Researcher: The binder covers a stretch of strands and the neighbouring helices on a PqqD family protein from Alicyclobacillus ferrooxydans.

The target sequence is MSCVYRWGAQVESVSVDEEWLVMDPENMSMTKLEDVAAFIWSRLQMPCTIDALVSRVVVEFDVSRAQAESDVVQFLNELQVMGLVERND

The starting 70-residue minibinder is MEFKVDDVYVERDDDDIYVVVIDPNEDSDILETLAKILRKLPDGAVLVVIHVGDEEEPMKFRVRDIKFPL

Computed backbone of the complex, before any changes:
């Protein structure tokens, strides 16, 4: 089964003018996300696979699949290291 | 006073420290207010949030600006 990603259980988040605030009271951080980052973040309200996210980024931002795949993986890893998303197998 | 968002004042306490006092009884959309404040803060700032009428200590949040690589 492919891994799925979603918002960490502790995260509180809201969008204003298509930008997202991500508040993490456990790690005491507030993160601002915009553009492609905000788009991906909005999708992670529900469990998503990397392939599903990549497919949405390719269509929405008209970029190559290879570029989107590399960038989505890197971005999700950064969010996971910060504890903002959880990964489930 | 460094700036104002809606009826909420944000004060700068140091080079990278900002302080806001929030009254939950007068602001029903606190998270949205924080989002608007966050948009005005630089990456790496610290936002200190003080809740009026709450006996809990102020919360200190590290502000991060994360960009997608594209």
């Amino acid at each position: 089964m492919s891994c799925v990603y979603r918002w960490g259980a502790q995260v509180e988040s809201v969008s204003v003018d298509e930008e997202w605030l991500v508040m993490d009271p456990e790690n005491m951080s507030m993160t601002k996300l915009e553009d492609v980052a905000a788009f991906i973040w909005s999708r992670l309200q529900m469990p998503c696979t990397i392939d599903a996210l990549v497919s949405r980024v390719v269509v929405e931002f008209d970029v190559s699949r290879a570029q989107a795949e590399s960038d989505v993986v890197q971005f999700l890893n950064e969010l996971q290291v910060m504890g903002l998303v959880e990964r489930n197998d | 006073m460094e700036f104002k968002v809606d009826d909420v004042y944000v004060e700068r306490d140091d080079d990278d420290i900002y302080v806001v006092v929030i009254d939950p009884n007068e602001d029903s959309d606190i998270l949205e207010t924080l989002a608007k404040i966050l948009r005005k803060l630089p990456d790496g700032a610290v936002l200190v949030v003080i809740h009026v009428g709450d006996e809990e200590e102020p919360m200190k949040f590290r502000v991060r600006d994360i960009k997608f690589p594209l």

How do they meet?

Modeller: The binder's helix lies across target Leu21, Met23 and Met30, one of its strands pairs with the target backbone from Met28 to Lys32, and its tail reaches the helices. All structures and outcomes here are computed by a model, not measured.

Researcher: Each variant alters the template, the best binder so far. What does Leu38Gln + Arg62Asp + Arg64Lys + Phe68Leu do?

Modeller: Predicted affinity is lower. Binder residue 38 loses target Thr31 and a backbone hydrogen bond to Lys32, while Leu68 falls short of target Ile40 and Val72. Poorer hydrophobic packing may be responsible, but no substitution is isolated.

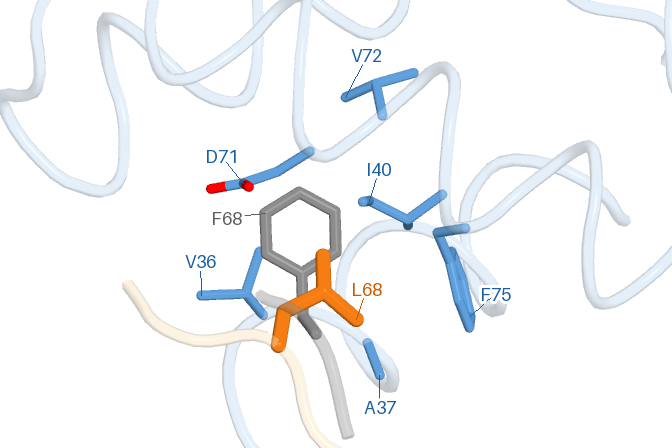
Phe68Leu near target Ile40, Val72 and Phe75, with the old side chain gray, the new orange and target residues blue. Only one of the repeated predictions is pictured each time, with dashes for its possible hydrogen bonds; some don't hold up in repeat predictions, and the text doesn't count them.

Researcher: And Leu34Phe + Arg64His?

Modeller: This is expected to be a stronger binder, and becomes the template. In the binder's helix, Phe34 reaches target Met23 as well as Met30, while His64 preserves the arginine's contacts. Aromatic rings pack well against methionine, which may explain the pair's gain.

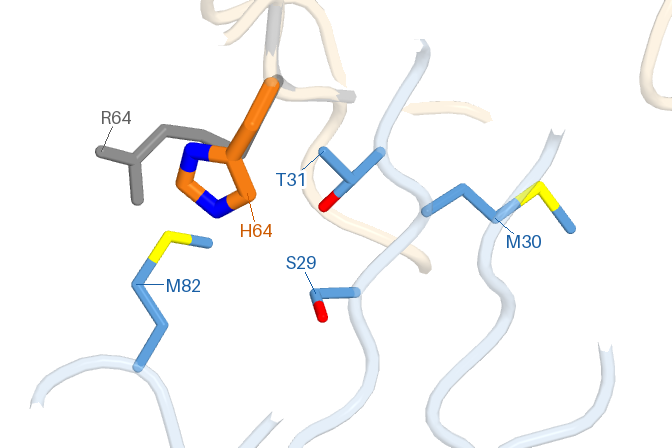
Arg64His beside target Thr31 and Met82.

Researcher: What about Ala35Ser + Lys60Gln + Val63Asn + Ile66Val?

Modeller: It is much less likely to bind, by the model. The substituted residues keep their partners, although binder Phe34 loses target Met23 and binder Lys36 loses target Val16. These contacts hardly explain so large a drop.

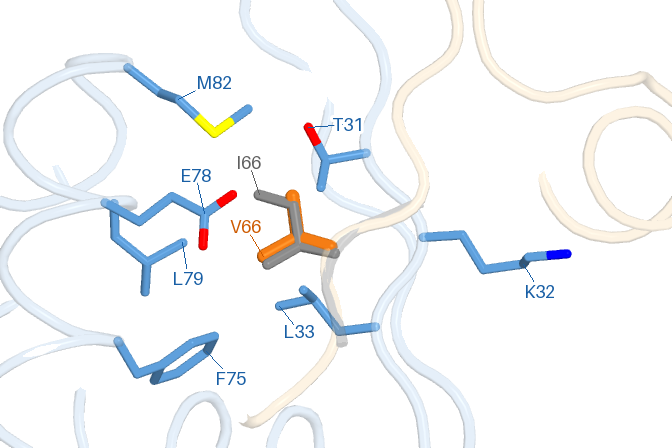
Ile66Val among target Thr31, Leu33, Phe75 and Met82.

Researcher: How does Phe34Asn + Phe61Pro fare?

Modeller: It is predicted to be severely damaging, and the binder cannot be placed reliably. Both rings rest on the target's methionines in the template. Removing them probably strips that patch of cover, and proline may also distort the pairing strand.

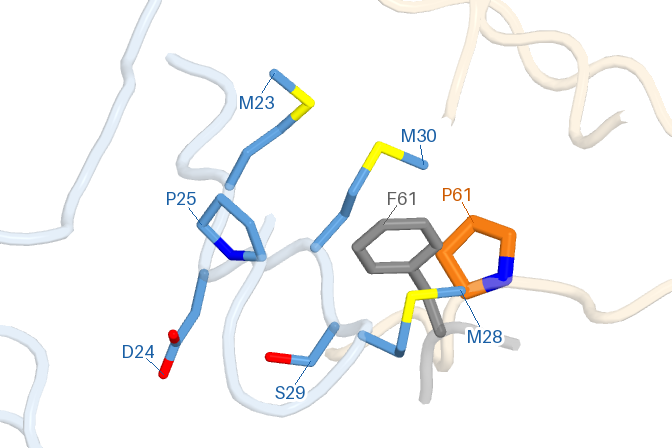
Phe61Pro beside target Met23, Met28 and Met30.

Researcher: Arg39Tyr + Leu41Gln?

Modeller: Predicted affinity is far lower. Binder Arg39 forms salt bridges with target Asp17 and Glu19, whereas tyrosine merely lies against Glu19. Binder loop residue 41 also loses its backbone hydrogen bond to target Lys32. The missing positive charge is a plausible cause.

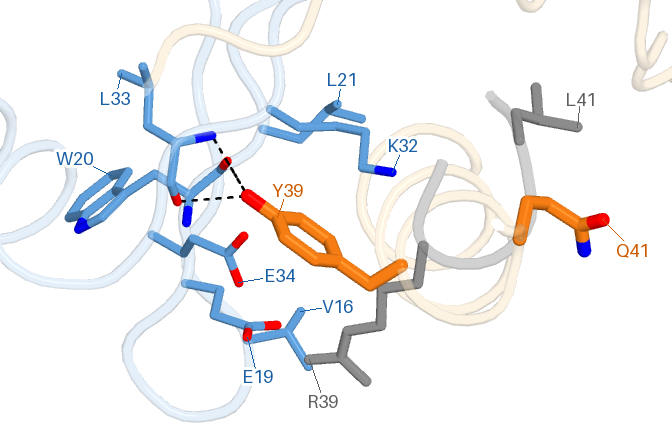
Arg39Tyr + Leu41Gln near target Glu19 and Lys32.

Researcher: What happens with Arg39Lys + Lys60Glu?

Modeller: The pair is predicted to be tolerated, without gain, so the template stays. Binder Lys39 retains the salt bridge to target Asp17 and the hydrogen bond to Val16, suggesting that either positive side chain serves. Binder residue 60 only grazes target Met28, whatever its charge.

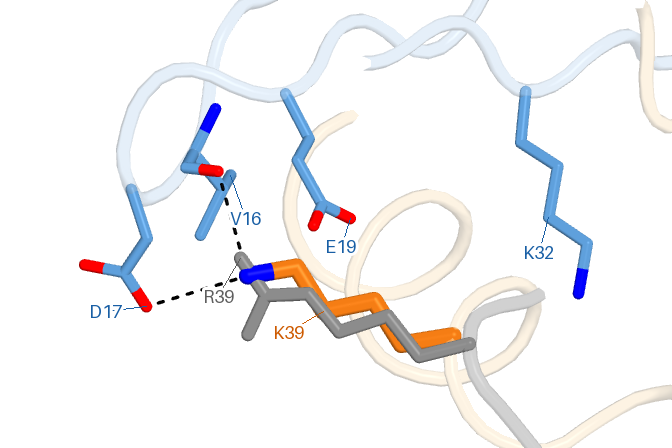
Arg39Lys beside target Val16, Asp17 and Glu19.

Researcher: And Arg62Glu + Phe68Leu?

Modeller: Predicted affinity is about the same. Binder residue 62 bonds to target Met28 and Met30 through its backbone, which glutamate also supplies. Leu68 again gives up target Ile40 and Val72, so those contacts appear dispensable here.

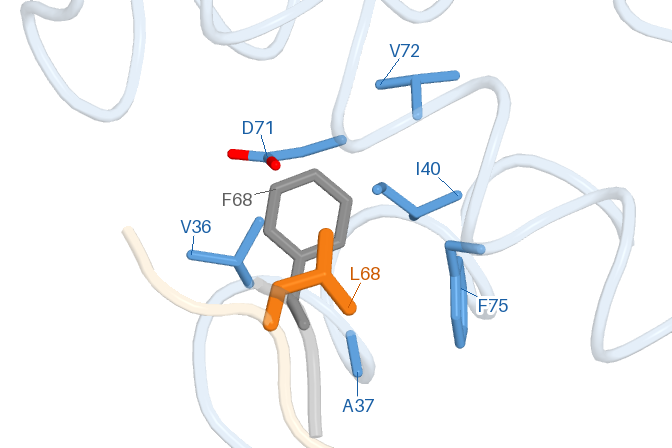
Phe68Leu near target Val36, Ile40 and Val72.

Researcher: What of Asp65His + Phe68Pro?

Modeller: It is about as likely to bind, by the model. His65 removes a negative charge near target Glu34, while Pro68 leaves the hydrophobic site between the target's helices and touches Asp35. A gain and a loss may be cancelling.

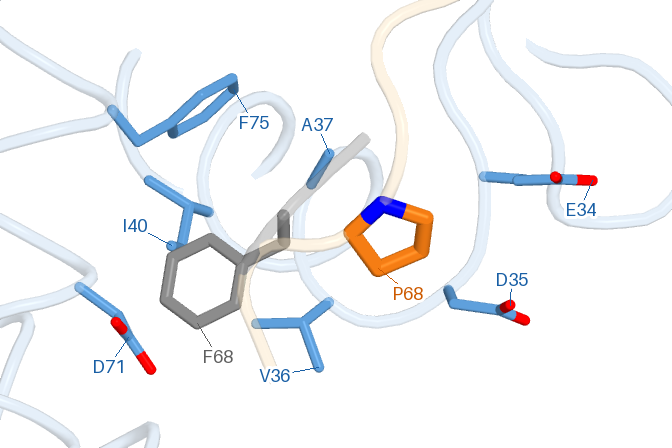
Phe68Pro near target Asp35, Val36 and Phe75.

Researcher: Arg39Leu + Leu41Gly + Leu47Met + Leu70Ile?

Modeller: A much weaker binder is expected. Leu39 finds new packing but cannot form salt bridges with target Asp17 and Glu19. Gly41 and Met47 lose target Lys32 and Met30 respectively, and Ile70 loses target Gln67. Charge again seems important, though the blame may be shared.

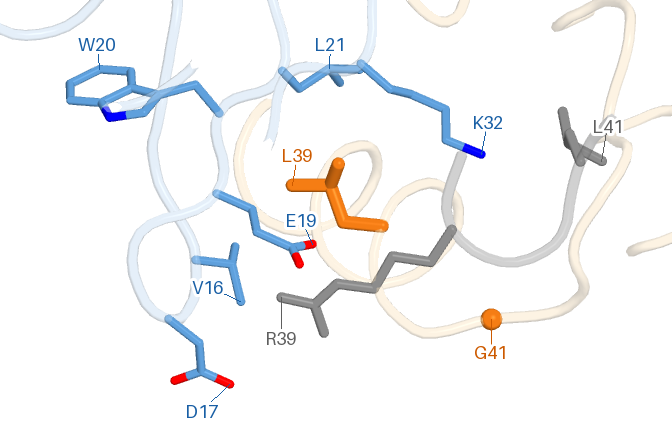
Arg39Leu + Leu41Gly near target Asp17, Glu19 and Lys32.

Researcher: How about Ala35Met + Asp65Gln + Lys67Arg + Pro69Leu?

Modeller: Predicted affinity hardly moves. Binder Met35 extends to target Glu19, Trp20 and Lys32, and Arg67 adds a salt bridge to target Asp35. Binder Leu38, however, loses target Leu21 and its hydrogen bond to Lys32, perhaps offsetting those additions.

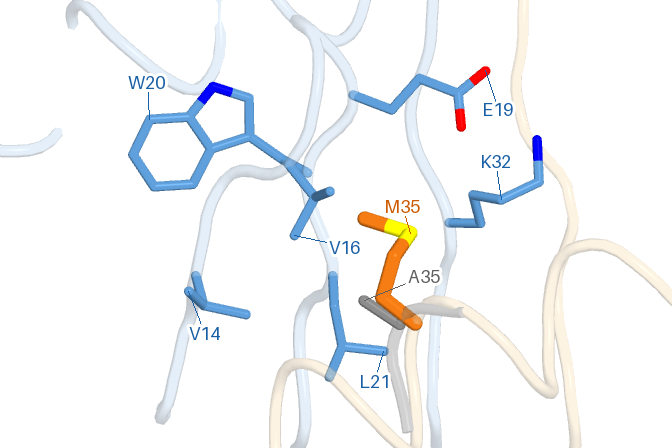
Ala35Met among target Val16, Trp20 and Leu21.

Researcher: And Leu41Ile + Arg62Glu?

Modeller: Together they are predicted to be neutral. Both positions keep their backbone hydrogen bonds to the target, which probably makes these side chain swaps unimportant.

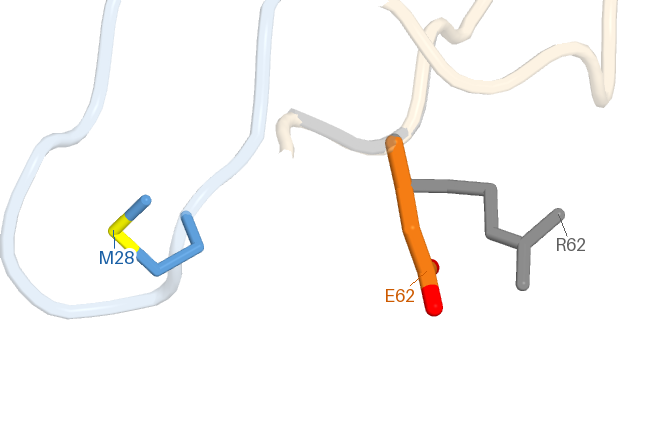
Arg62Glu beside target Met28.

Researcher: What does Leu38Glu + His64Tyr do?

Modeller: It is far less likely to bind, by the model. Tyr64 keeps the strand pairing and adds target Ser29, but Glu38 loses target Met30, Thr31 and the hydrogen bond to Lys32. Burying a carboxylate against hydrophobic surface is costly, making Glu38 the likelier cause.

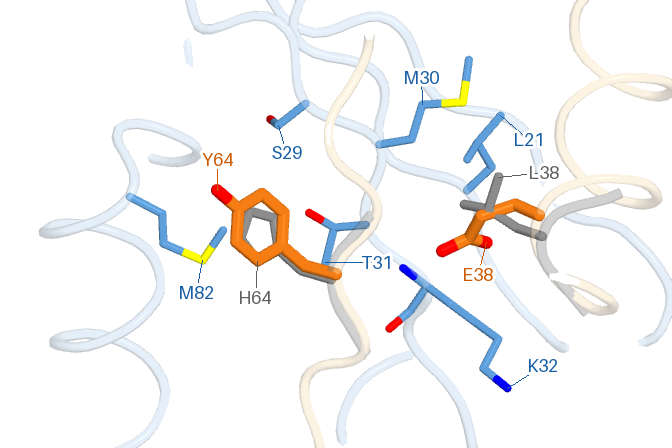
Leu38Glu + His64Tyr near target Leu21, Met30 and Met82.

Researcher: Leu38Val + Asp65His + Pro69Asn + Leu70Asn?

Modeller: Predicted affinity is higher, and this variant becomes the template. Val38 touches less of the target but still covers its Leu21 and Met30. His65 stays against target Lys32 without repelling Glu34, and both tail asparagines disengage. Relief of that repulsion may help, though no substitution can be credited alone.

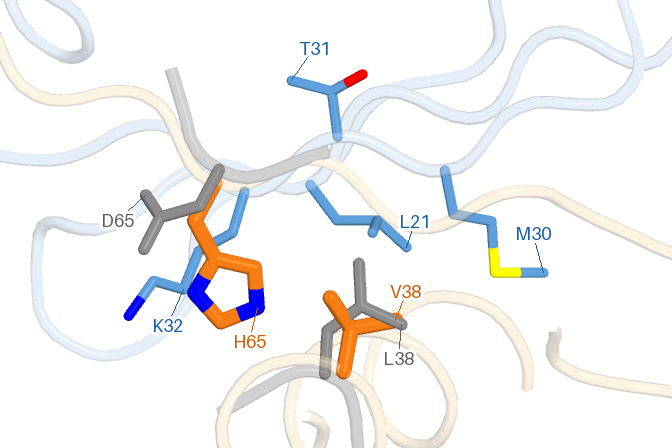
Leu38Val + Asp65His near target Leu21, Met30 and Lys32.

Researcher: What about Ala35Tyr + Phe68Leu?

Modeller: The pair is predicted to be highly damaging. Tyr35 hydrogen-bonds to target Glu19, while binder Arg39 loses its bonds to target Glu19 and Val16. Leu68 sheds target Ile40 and Asp71, but is tolerated on the previous template, so I suspect the rigid tyrosine displaces the arginine.

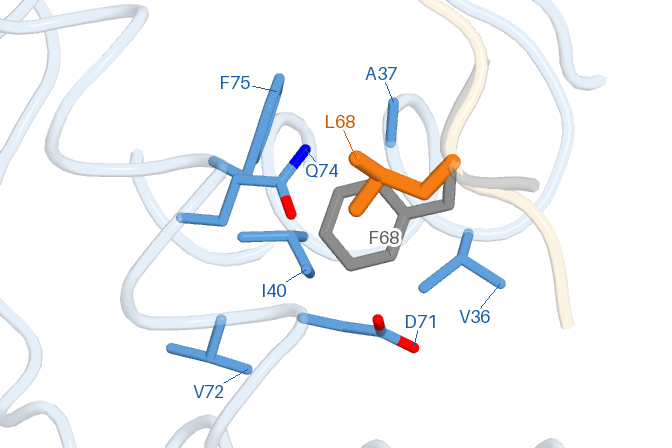
Phe68Leu near target Ile40, Asp71 and Phe75.

Researcher: And Asn25Glu + Ala35Tyr?

Modeller: This is expected to be a far weaker binder, with no dependable bound arrangement. Binder Asn25 has no stable target contact in the template, which points to tyrosine fitting poorly where alanine meets target Val16 and Leu21.

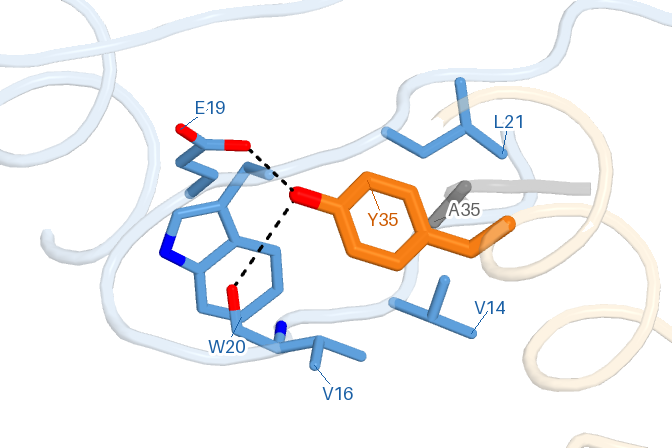
Ala35Tyr beside target Val16, Glu19 and Leu21.

Researcher: How does Phe34Ile + Arg39Lys + Ile66Val + Phe68Tyr fare?

Modeller: Predicted affinity is lower. Ile34 trades target Met23 for Leu21, Lys39 keeps its salt bridges but loses target Val16, and Val66 loses target Thr31. Tyr68 leaves target Val36, Ala37 and Ile40 and hydrogen-bonds to Glu78. Several packing losses may add up.

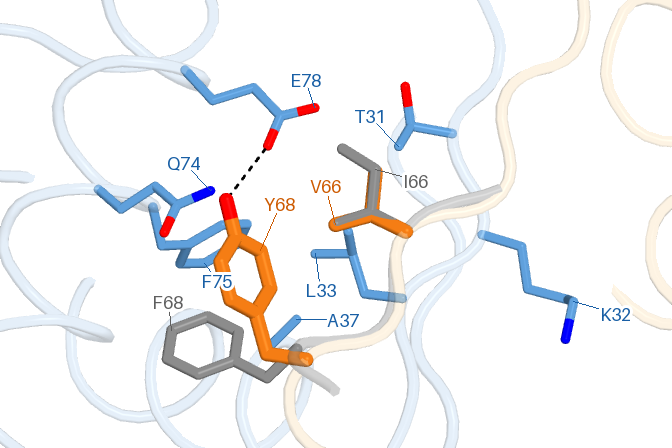
Ile66Val + Phe68Tyr near target Thr31, Phe75 and Glu78.

Researcher: Asp7Gly + Ala35Tyr + Met59Gln + Arg62Glu?

Modeller: Binding is much less likely, by the model, and no convincing complex emerges to explain why. Tyr35 is again a suspect, and Gln59 replaces a hydrophobic partner of target Met28 with a polar one.

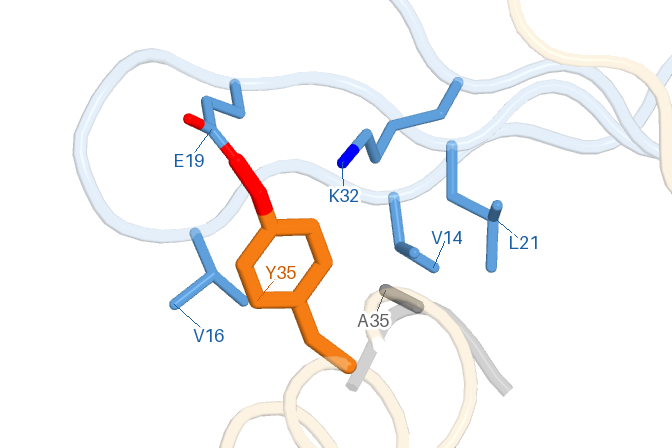
Ala35Tyr near target Val14, Val16 and Leu21.

Researcher: Which design comes out best overall?

Modeller: The one carrying Leu34Phe + Leu38Val + Arg64His + Asp65His + Pro69Asn + Leu70Asn. Its predicted affinity is higher than the starting design's, and its interface is modelled with confidence.

Its sequence is MEFKVDDVYVERDDDDIYVVVIDPNEDSDILETFAKIVRKLPDGAVLVVIHVGDEEEPMKFRVHHIKFNN

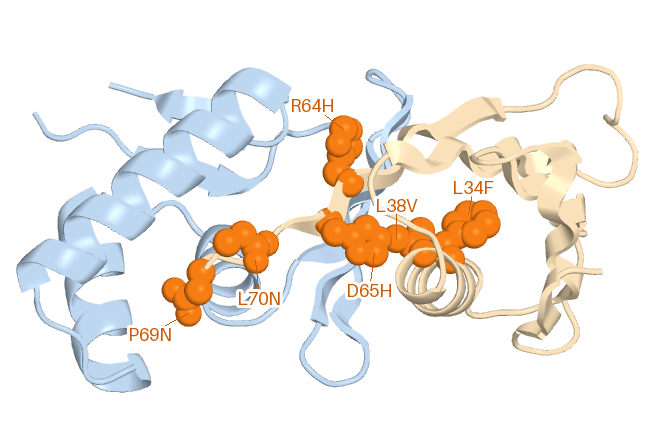
The final complex, with the target pale blue, the binder pale orange and side chains that differ from the start as orange spheres.

Researcher: What does this target want from a binder?

Modeller: The predictions favor hydrophobic cover for target Leu21, Met23, Met28 and Met30, supplied chiefly by binder Leu31, Phe34, Phe61 and valine or leucine at 38. They favor arginine or lysine at binder position 39, facing target Asp17 and Glu19, with alanine or a flexible methionine nearby at 35.

Binder positions 62, 64 and 66 carry the backbone pairing, with Ile66 also packing against target Leu33 and Phe75. An uncharged residue seems to suit binder position 65, beside target Glu34. Binder Phe68 fills the site between the helices but can sometimes be replaced, and the tail beyond it needs no contact.

Since the substitutions come in groups, the cautions are inferences: in the binder, avoid tyrosine at 35, polar or acidic residues at 38, losing the charge at 39, and removing the rings at 34 and 61 together.